Designing an antibody Fv against a Rhizobium XRE-family regulator

The target is a Rhizobium transcriptional regulator with an XRE-family helix-turn-helix domain, and the sequence used may be just one domain of the protein. The site is a mostly helical surface, where a short loop of glycine and leucines lies among acidic and basic side chains.

Target sequence: MSISLSNLDKSNAQPIPPVNAAAVLRTARETIGYSVDDLAVTCGLLVAEIEEVESGEDTDSAKIKRIAAALQLPLTSLGLE

Starting design: VH: QVQLQESGPGLVKPSETLSLTCTVSGFSSTNFEIHWVRQAPGKGLEWLGVIDLKGSSSYNTPFTSRLTISVDTSKNQFSLKLSSVTAADTAVYYCARSNTDDDWHWGQGTLVTVSS VL: EIVLTQSPDFQSVTPKEKVTITCRASQSVLSFLHWYQQKPDQSPKLLIKHVSELQSGIPSRFSGSGSGTDFTLTINSLEAEDAATYYCQQAFAFPFTFGQGTKLEIK

Co-folded model of the target and the binder:
Amino acid sequence: MSISLSNLDKSNAQPIPPVNAAAVLRTARETIGYSVDDLAVTCGLLVAEIEEVESGEDTDSAKIKRIAAALQLPLTSLGLE
Amino acid sequence: QVQLQESGPGLVKPSETLSLTCTVSGFSSTNFEIHWVRQAPGKGLEWLGVIDLKGSSSYNTPFTSRLTISVDTSKNQFSLKLSSVTAADTAVYYCARSNTDDDWHWGQGTLVTVSS
Amino acid sequence: EIVLTQSPDFQSVTPKEKVTITCRASQSVLSFLHWYQQKPDQSPKLLIKHVSELQSGIPSRFSGSGSGTDFTLTINSLEAEDAATYYCQQAFAFPFTFGQGTKLEIK
């Protein structure tokens, strides 16, 4: 799944801007209907840890990768690969 | 080096509350969680729950009504209370530290025997 | 709850032989699979994390492989000191769970 923060129009051959991982993860979670509690169980992180990632307060790439895996998001959509 | 030490009474009577403390030292980061795991004599490992330094916790489902895990950050201490114990709760209880890189460190464990 | 099933439950092994222990998960744990060694009256000792990452101080005769649901711990020339019980652990989803253990003895 690719989440667009803008039109990902490549007709200009511009680099894609860095993605706000916190916003992408929150949107993906809400789109599938998961509460933060549902996600916490699924990815083995505490509720507070997920909240800190989704607020942008915690940018730990290992936590972002765990959440992305649980949401079945490709890491390229987060700018991590 | 990270060191964990469990402490508490070795003998608890049935129907009473098992109470343990885990003291953690030698760490250079505050980004970790403490897990409690137990092992009945001659049996495998059973994960009980986890808590972080902010007090956020998650419990294994069978224990949600009897188990409380807590933290006192002023003493670098984590506590476990298991109420209404029976002989089935006889086990070695471990605290273990992990972080997001899965750097697991275990205490030495403390045997708790539930007997009248 | 993710169930981890180890095989074999018990194995008696001659020194210098290769030992293979398997761990099968009831659903994918991605790469969040760890291996522990436990000797009598000792706490578990982390050998390998994330499937194949050998921990500092662990002899190179230990290795891990696999992905998803099927994982293997290999001891590639058993030493007498390797007699112990071995556990796999998934640390992917709560509740974290362990395999039932594999006890290795020396013939």
């Amino acid at each position: 799944m690719s989440i667009s923060l803008s039109n990902l129009d490549k007709s200009n051959a511009q680099p894609i801007p860095p993605v706000n991982a916190a916003a992408v993860l929150r949107t993906a979670r809400e789109t599938i209907g998961y509460s933060v509690d549902d996600l916490a169980v699924t990815c083995g992180l505490l509720v507070a840890e997920i909240e800190e990632v989704e607020s942008g307060e915690d940018t730990d790439s290992a936590k972002i990768k765990r959440i992305a895996a649980a949401l079945q998001l490709p890491l390229t959509s987060l700018g991590l690969e | 080096q990270v060191q964990l030490q469990e402490s508490g009474p070795g003998l608890v009577k049935p129907s009473e509350t098992l109470s343990l403390t885990c003291t953690v030292s030698g760490f250079s980061s505050t980004n970790f969680e403490i897990h409690w795991v137990r092992q009945a004599p001659g049996k495998g490992l059973e994960w009980l729950g986890v808590i972080d330094l902010k007090g956020s916790s998650s419990y294994n489902t069978p224990f949600t009504s009897r188990l409380t895990i807590s933290v006192d950050t002023s003493k670098n201490q984590f506590s476990l209370k298991l109420s209404s114990v029976t002989a089935a709760d006889t086990a070695v209880y471990y605290c273990a530290r992990s972080n997001t890189d899965d750097d697991w460190h275990w205490g030495q464990g403390t045997l708790v025997t539930v007997s009248s | 709850e993710i169930v981890l099933t180890q095989s074999p439950d018990f194995q008696s092994v001659t020194p210098k032989e290769k030992v293979t222990i398997t761990c099968r998960a009831s659903q994918s744990v991605l790469s969040f699979l760890h291996w522990y060694q436990q000797k009598p009256d000792q706490s578990p000792k982390l050998l390998i994390k994330h499937v194949s990452e050998l921990q500092s101080g662990i002899p190179s005769r230990f290795s891990g492989s696999g992905s998803g649901t099927d994982f293997t711990l290999t001891i590639n020339s058993l030493e007498a000191e390797d007699a112990a019980t071995y556990y796999c652990q998934q640390a992917f989803a709560f509740p974290f769970t362990f395999g039932q253990g594999t006890k290795l003895e020396i013939k």

Residues are numbered sequentially along each chain, not by an antibody scheme. The heavy chain faces target L46, E49, E52, D60 and K63, while the light chain covers target V41 to L46, R66 and A69. All structures and outcomes here come from computation, and none was measured in an experiment. Each round mutates the reference, meaning the best design so far.

1. What does heavy-chain E33H, in CDR-H1, do? The mutant is predicted to bind far more tightly and becomes the reference. The glutamate sits close to target E49, like charge against like charge, whereas histidine hydrogen-bonds to E49 and rests against it. Trading repulsion for a polar partner probably explains the gain, which comes even though heavy-chain T100 loses its hydrogen bond to target D60.

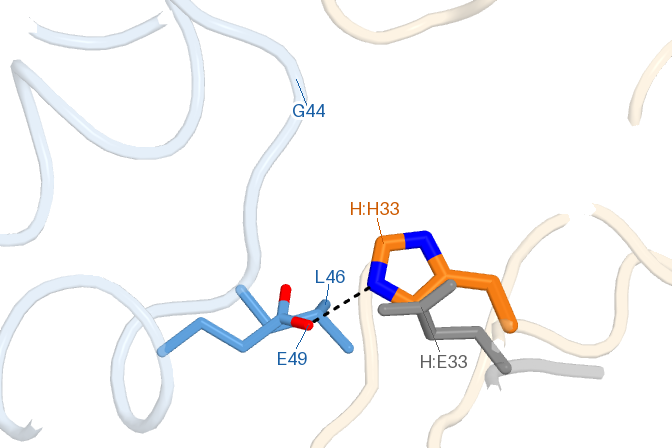
Heavy-chain E33H beside target G44, L46 and E49, with the old side chain gray, the new one orange and target residues blue. Only one of the repeated predictions is pictured each time, with dashes for its possible hydrogen bonds; a bond that most other predictions lack is treated as absent in the text.

2. How does heavy-chain H33R compare? It comes out behind in the prediction, so histidine stays. Arginine forms a salt bridge with target E49 and leans on L46, replacing histidine's hydrogen bond and packing with E49. A compact polar ring may fit this space better than a long, flexible side chain, even one of complementary charge.

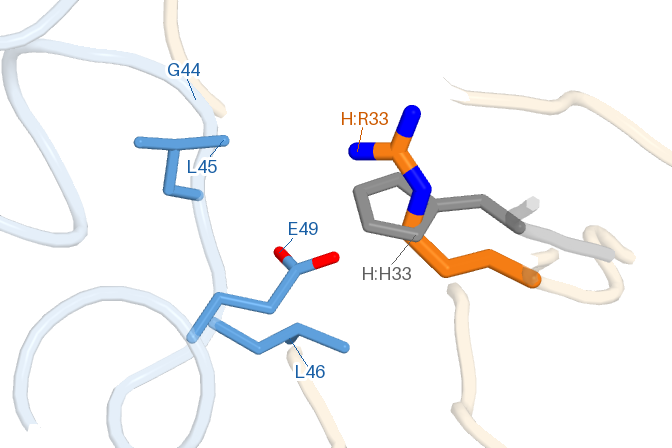
Heavy-chain H33R with target G44, L45, L46 and E49.

3. What follows from heavy-chain D52F, in CDR-H2? Predicted binding is about the same, and the reference stands. The aspartate touches target L46 and holds its charge near E49. Phenylalanine removes that charge and lies against target L46, A48 and E49. Heavy-chain S56 gains a hydrogen bond to the target A48 backbone while heavy-chain N31 loses one to target D60, so gains and losses may cancel.

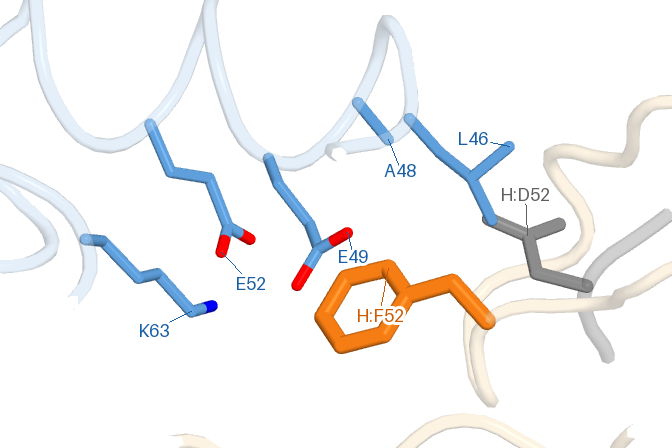
Heavy-chain D52F with target L46, A48, E49, E52 and K63.

4. What happens when heavy-chain H33S and D52S are made together? The pair is predicted to bind far more weakly and is dropped. Both serines only graze target L46, so histidine's hold on target E49 and aspartate's packing on L46 are gone. Serine is probably too short to replace these contacts, though the two mutations' shares of the loss cannot be separated.

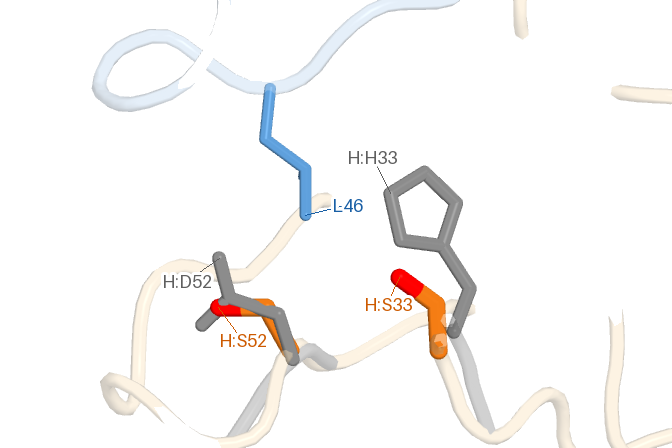
Heavy-chain H33S and D52S near target L46, with the old binder laid onto the new pose.

5. Does light-chain F32Y, in CDR-L1, change anything? It comes out ahead in the prediction and is carried forward. Both rings lie against target R66, a natural pairing of an aromatic face with arginine's flat, charged end. The added hydroxyl makes no new hydrogen bond to the target, so the contacts leave the gain unexplained.

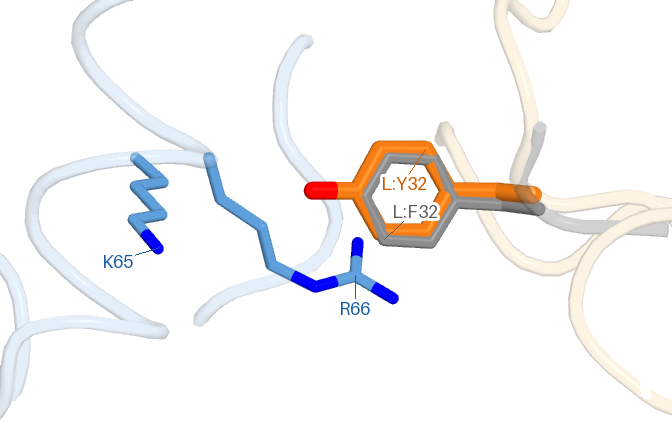
Light-chain F32Y with target K65 and R66.

6. What about light-chain Y32E at the same position? This design is predicted to bind much more weakly, and tyrosine remains. Glutamate swaps the ring's packing on target R66 for a salt bridge. Elsewhere, light-chain F92 loses its backbone hydrogen bond with target G44, and heavy-chain K54 gains packing on target E52. The ring seems to be worth more than an opposite charge, perhaps because it also helps seat CDR-L3.

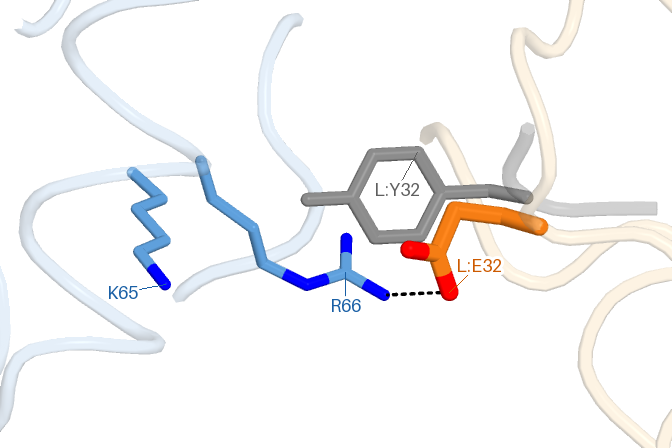
Light-chain Y32E with target K65 and R66.

7. How do heavy-chain S58G, in CDR-H2, and light-chain F96Y, in CDR-L3, fare together? They fall far behind in the prediction, and neither is kept. Heavy-chain position 58 only brushes target L46 either way. The tyrosine hydrogen-bonds to the backbone of target G44, where phenylalanine simply packs, and light-chain F94 loses its packing on target V41. The hydroxyl may displace CDR-L3, or glycine may loosen CDR-H2, but neither is tested alone.

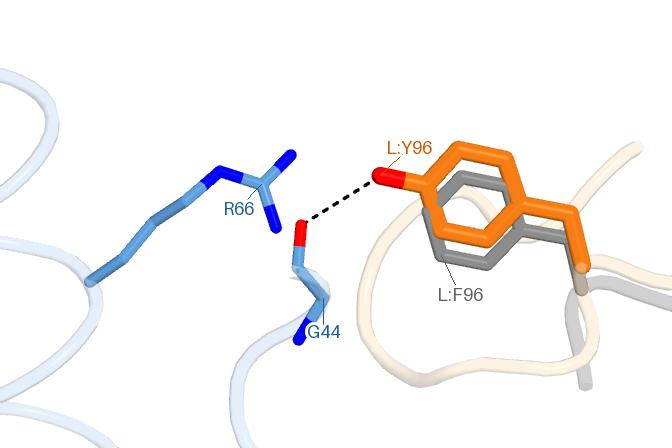
Light-chain F96Y with target G44 and R66.

8. What is the effect of heavy-chain D52E? The prediction is essentially level, so aspartate stays. The longer acid still touches target L46 and now packs against E49. Heavy-chain V50 takes over from heavy-chain S56 in contacting target L46, and that serine bonds to the target V47 backbone, while light-chain F96 leaves target G44. Contacts appear to be redistributed without net benefit.

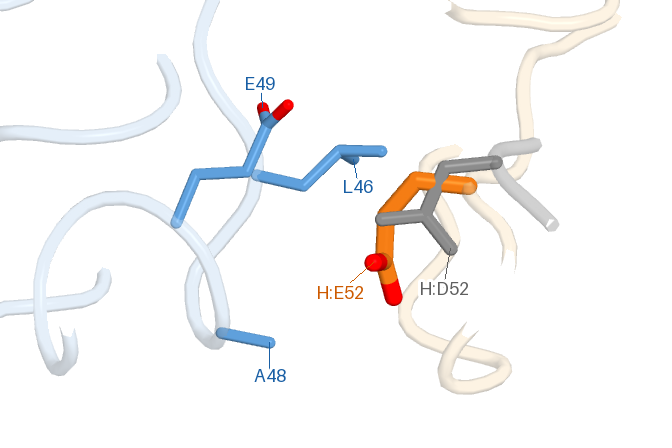
Heavy-chain D52E with target L46, A48 and E49.

9. Where does heavy-chain T100S, in CDR-H3, combined with light-chain Y32F leave the design? It is predicted to bind more weakly, and the reference holds. Serine keeps threonine's contact with target K63 but exchanges packing on D60 for a hydrogen bond. Phenylalanine still lies against target R66. Undoing the mutation of round 5 could account for the loss, leaving serine's own effect uncertain.

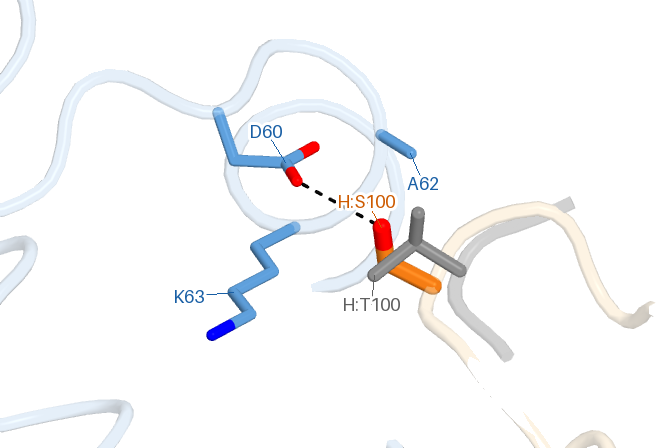
Heavy-chain T100S with target D60, A62 and K63.

10. Does heavy-chain D52I make a difference? It roughly ties with the reference in the prediction and is not adopted. Isoleucine touches target L46 and E49 without aspartate's like charge, while light-chain F94 loses packing on target V41. With acidic, aromatic and branched side chains faring alike, heavy-chain position 52 looks tolerant.

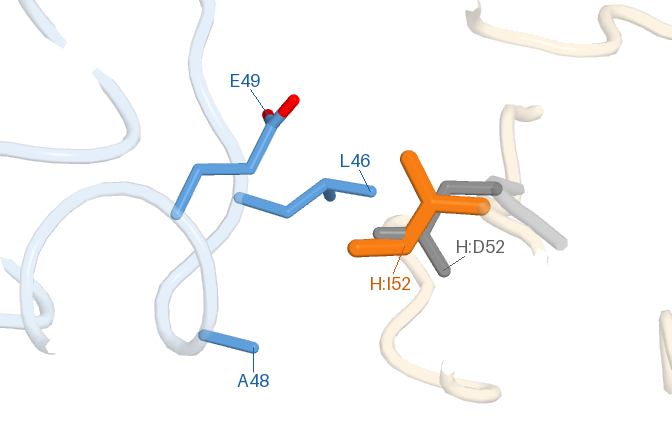
Heavy-chain D52I with target L46, A48 and E49.

11. What comes of light-chain L30F, in CDR-L1, together with light-chain A93N, in CDR-L3? The design is predicted to bind more tightly, and both mutations enter the reference. Phenylalanine rests on target A69 as leucine does. Asparagine keeps alanine's contact with target T42 and adds a hydrogen bond to its backbone. Light-chain F92 also gains packing on target C43, A69 and A70. A more closely seated CDR-L3 is a plausible cause, but the credit belongs to the pair.

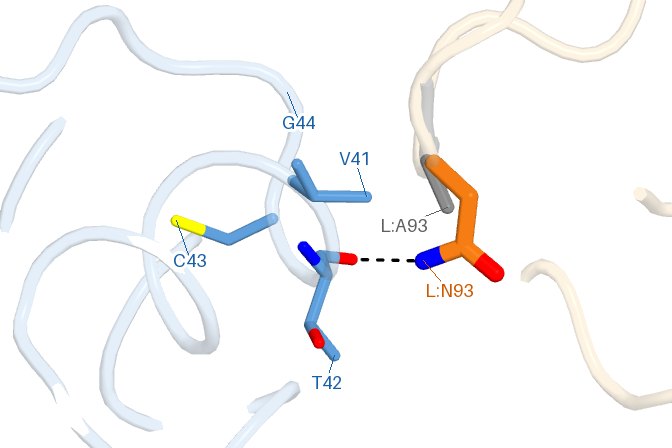
Light-chain A93N with target V41, T42, C43 and G44.

12. How does the design respond to heavy-chain D52Y plus light-chain F94W, in CDR-L3? It comes out far behind in the prediction, and both are discarded. Tyrosine keeps the contact with target L46 and adds packing on E49. Tryptophan gives up phenylalanine's packing and backbone hydrogen bond with target V41, bonding to the L45 backbone and reaching L46 instead. The pose shifts, with light-chain N93 picking up target V41 and light-chain F92 trading target A69 for T42. Given the tolerance at heavy-chain position 52, the bulky tryptophan is the likelier cause, though it is not isolated.

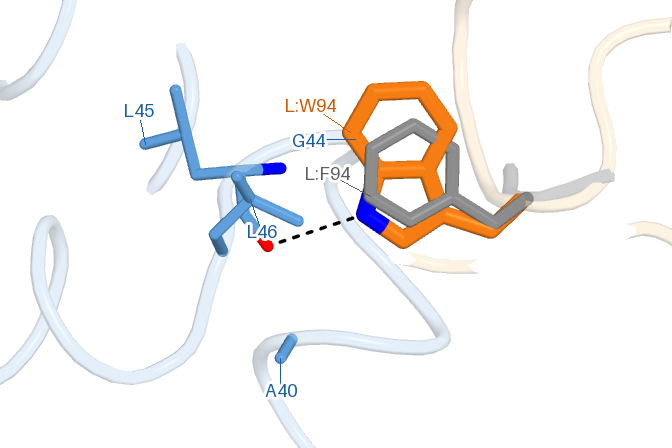
Light-chain F94W near target A40, G44, L45 and L46, with the old binder laid onto the new pose.

13. What do heavy-chain S56H, in CDR-H2, and heavy-chain T100K do together? Predicted binding hardly moves, so the reference is retained. Histidine adds target A48 to serine's contact with L46. Lysine forms a salt bridge with target D60 but lacks threonine's contact with K63, and heavy-chain D52 no longer sits close to target E49. These apparent gains may be offset by the cost of stripping water from charged groups.

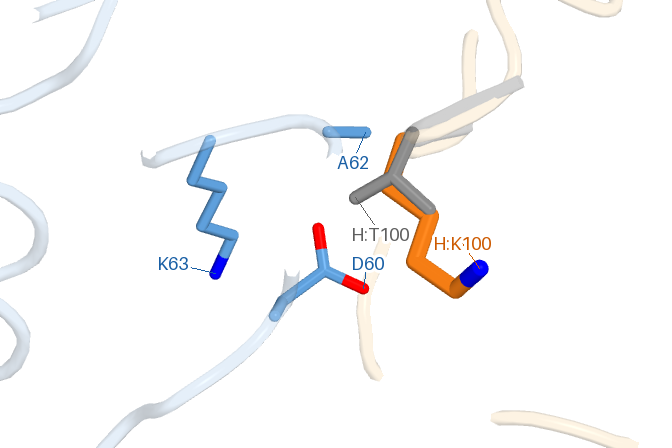
Heavy-chain T100K with target D60, A62 and K63.

14. How do light-chain F30N and Y32F compare with the reference? They come out about even in the prediction and are not taken up. Asparagine scarcely reaches target A69, where the ring it replaces packs, and light-chain F92 loses target C43. Light-chain position 32 still presents a ring to target R66. The contacts do not explain why Y32F brings no evident penalty here, and tyrosine's advantage may depend on its neighbors.

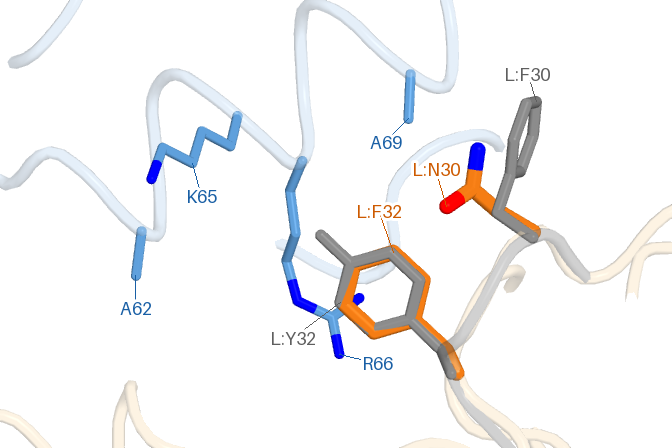
Light-chain F30N and Y32F with target A62, K65, R66 and A69.

15. What results from light-chain F96L? Predicted binding is much the same, and phenylalanine stays. The ring touches target G44, whereas leucine makes no consistent contact with the target. This suggests that the packing contributes little.

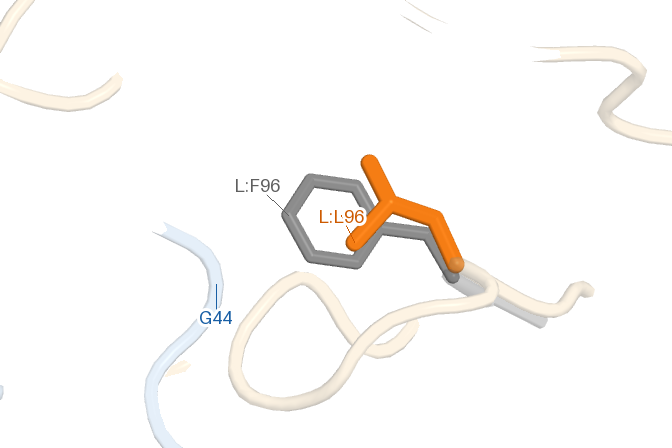
Light-chain F96L with target G44.

The best design overall is the reference from round 11, carrying heavy-chain E33H and light-chain L30F, F32Y and A93N. It is predicted to bind far more tightly than the starting design, and its interface is modelled with confidence.

Final design: VH: QVQLQESGPGLVKPSETLSLTCTVSGFSSTNFHIHWVRQAPGKGLEWLGVIDLKGSSSYNTPFTSRLTISVDTSKNQFSLKLSSVTAADTAVYYCARSNTDDDWHWGQGTLVTVSS VL: EIVLTQSPDFQSVTPKEKVTITCRASQSVFSYLHWYQQKPDQSPKLLIKHVSELQSGIPSRFSGSGSGTDFTLTINSLEAEDAATYYCQQAFNFPFTFGQGTKLEIK

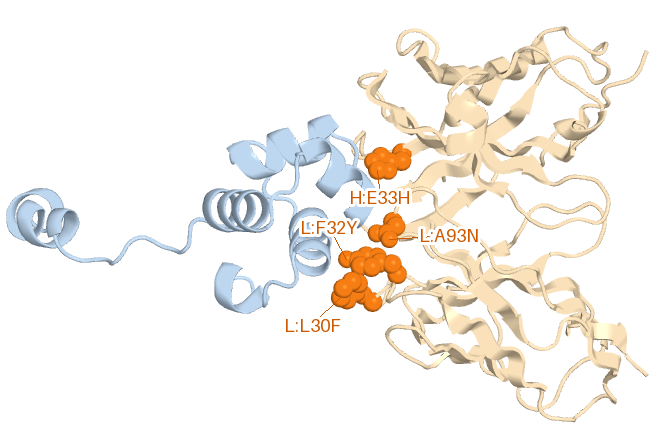
The final complex, with the target pale blue, the binder pale orange and the side chains that differ from the start as orange spheres.

On the heavy chain, the predictions favor histidine at position 33, a compact hydrogen-bonding partner for target E49, over either glutamate or arginine. Heavy-chain N31 bonds to target K63, and heavy-chain K54 and D102 form salt bridges with target E52 and R66, though these three binder positions are never varied. Heavy-chain position 52 accepts several medium or large side chains beside target L46.

On the light chain, the predictions favor an aromatic ring at position 32 against target R66, with tyrosine ahead in the direct comparison. They also favor CDR-L3 lying closely along target V41 to L45, held by the rings and backbone hydrogen bonds of light-chain F92 and F94. Light-chain N93, bonding to the target T42 backbone, helps when introduced with light-chain F30.

The changes to avoid, according to the predictions, are an acid at light-chain position 32, serines at both heavy-chain positions 33 and 52, and probably larger rings at light-chain positions 94 and 96, each tried only alongside another mutation. None of the mutations that add a salt bridge yields a design predicted to bind more tightly, so on this surface fit appears to count for more than charge pairing alone.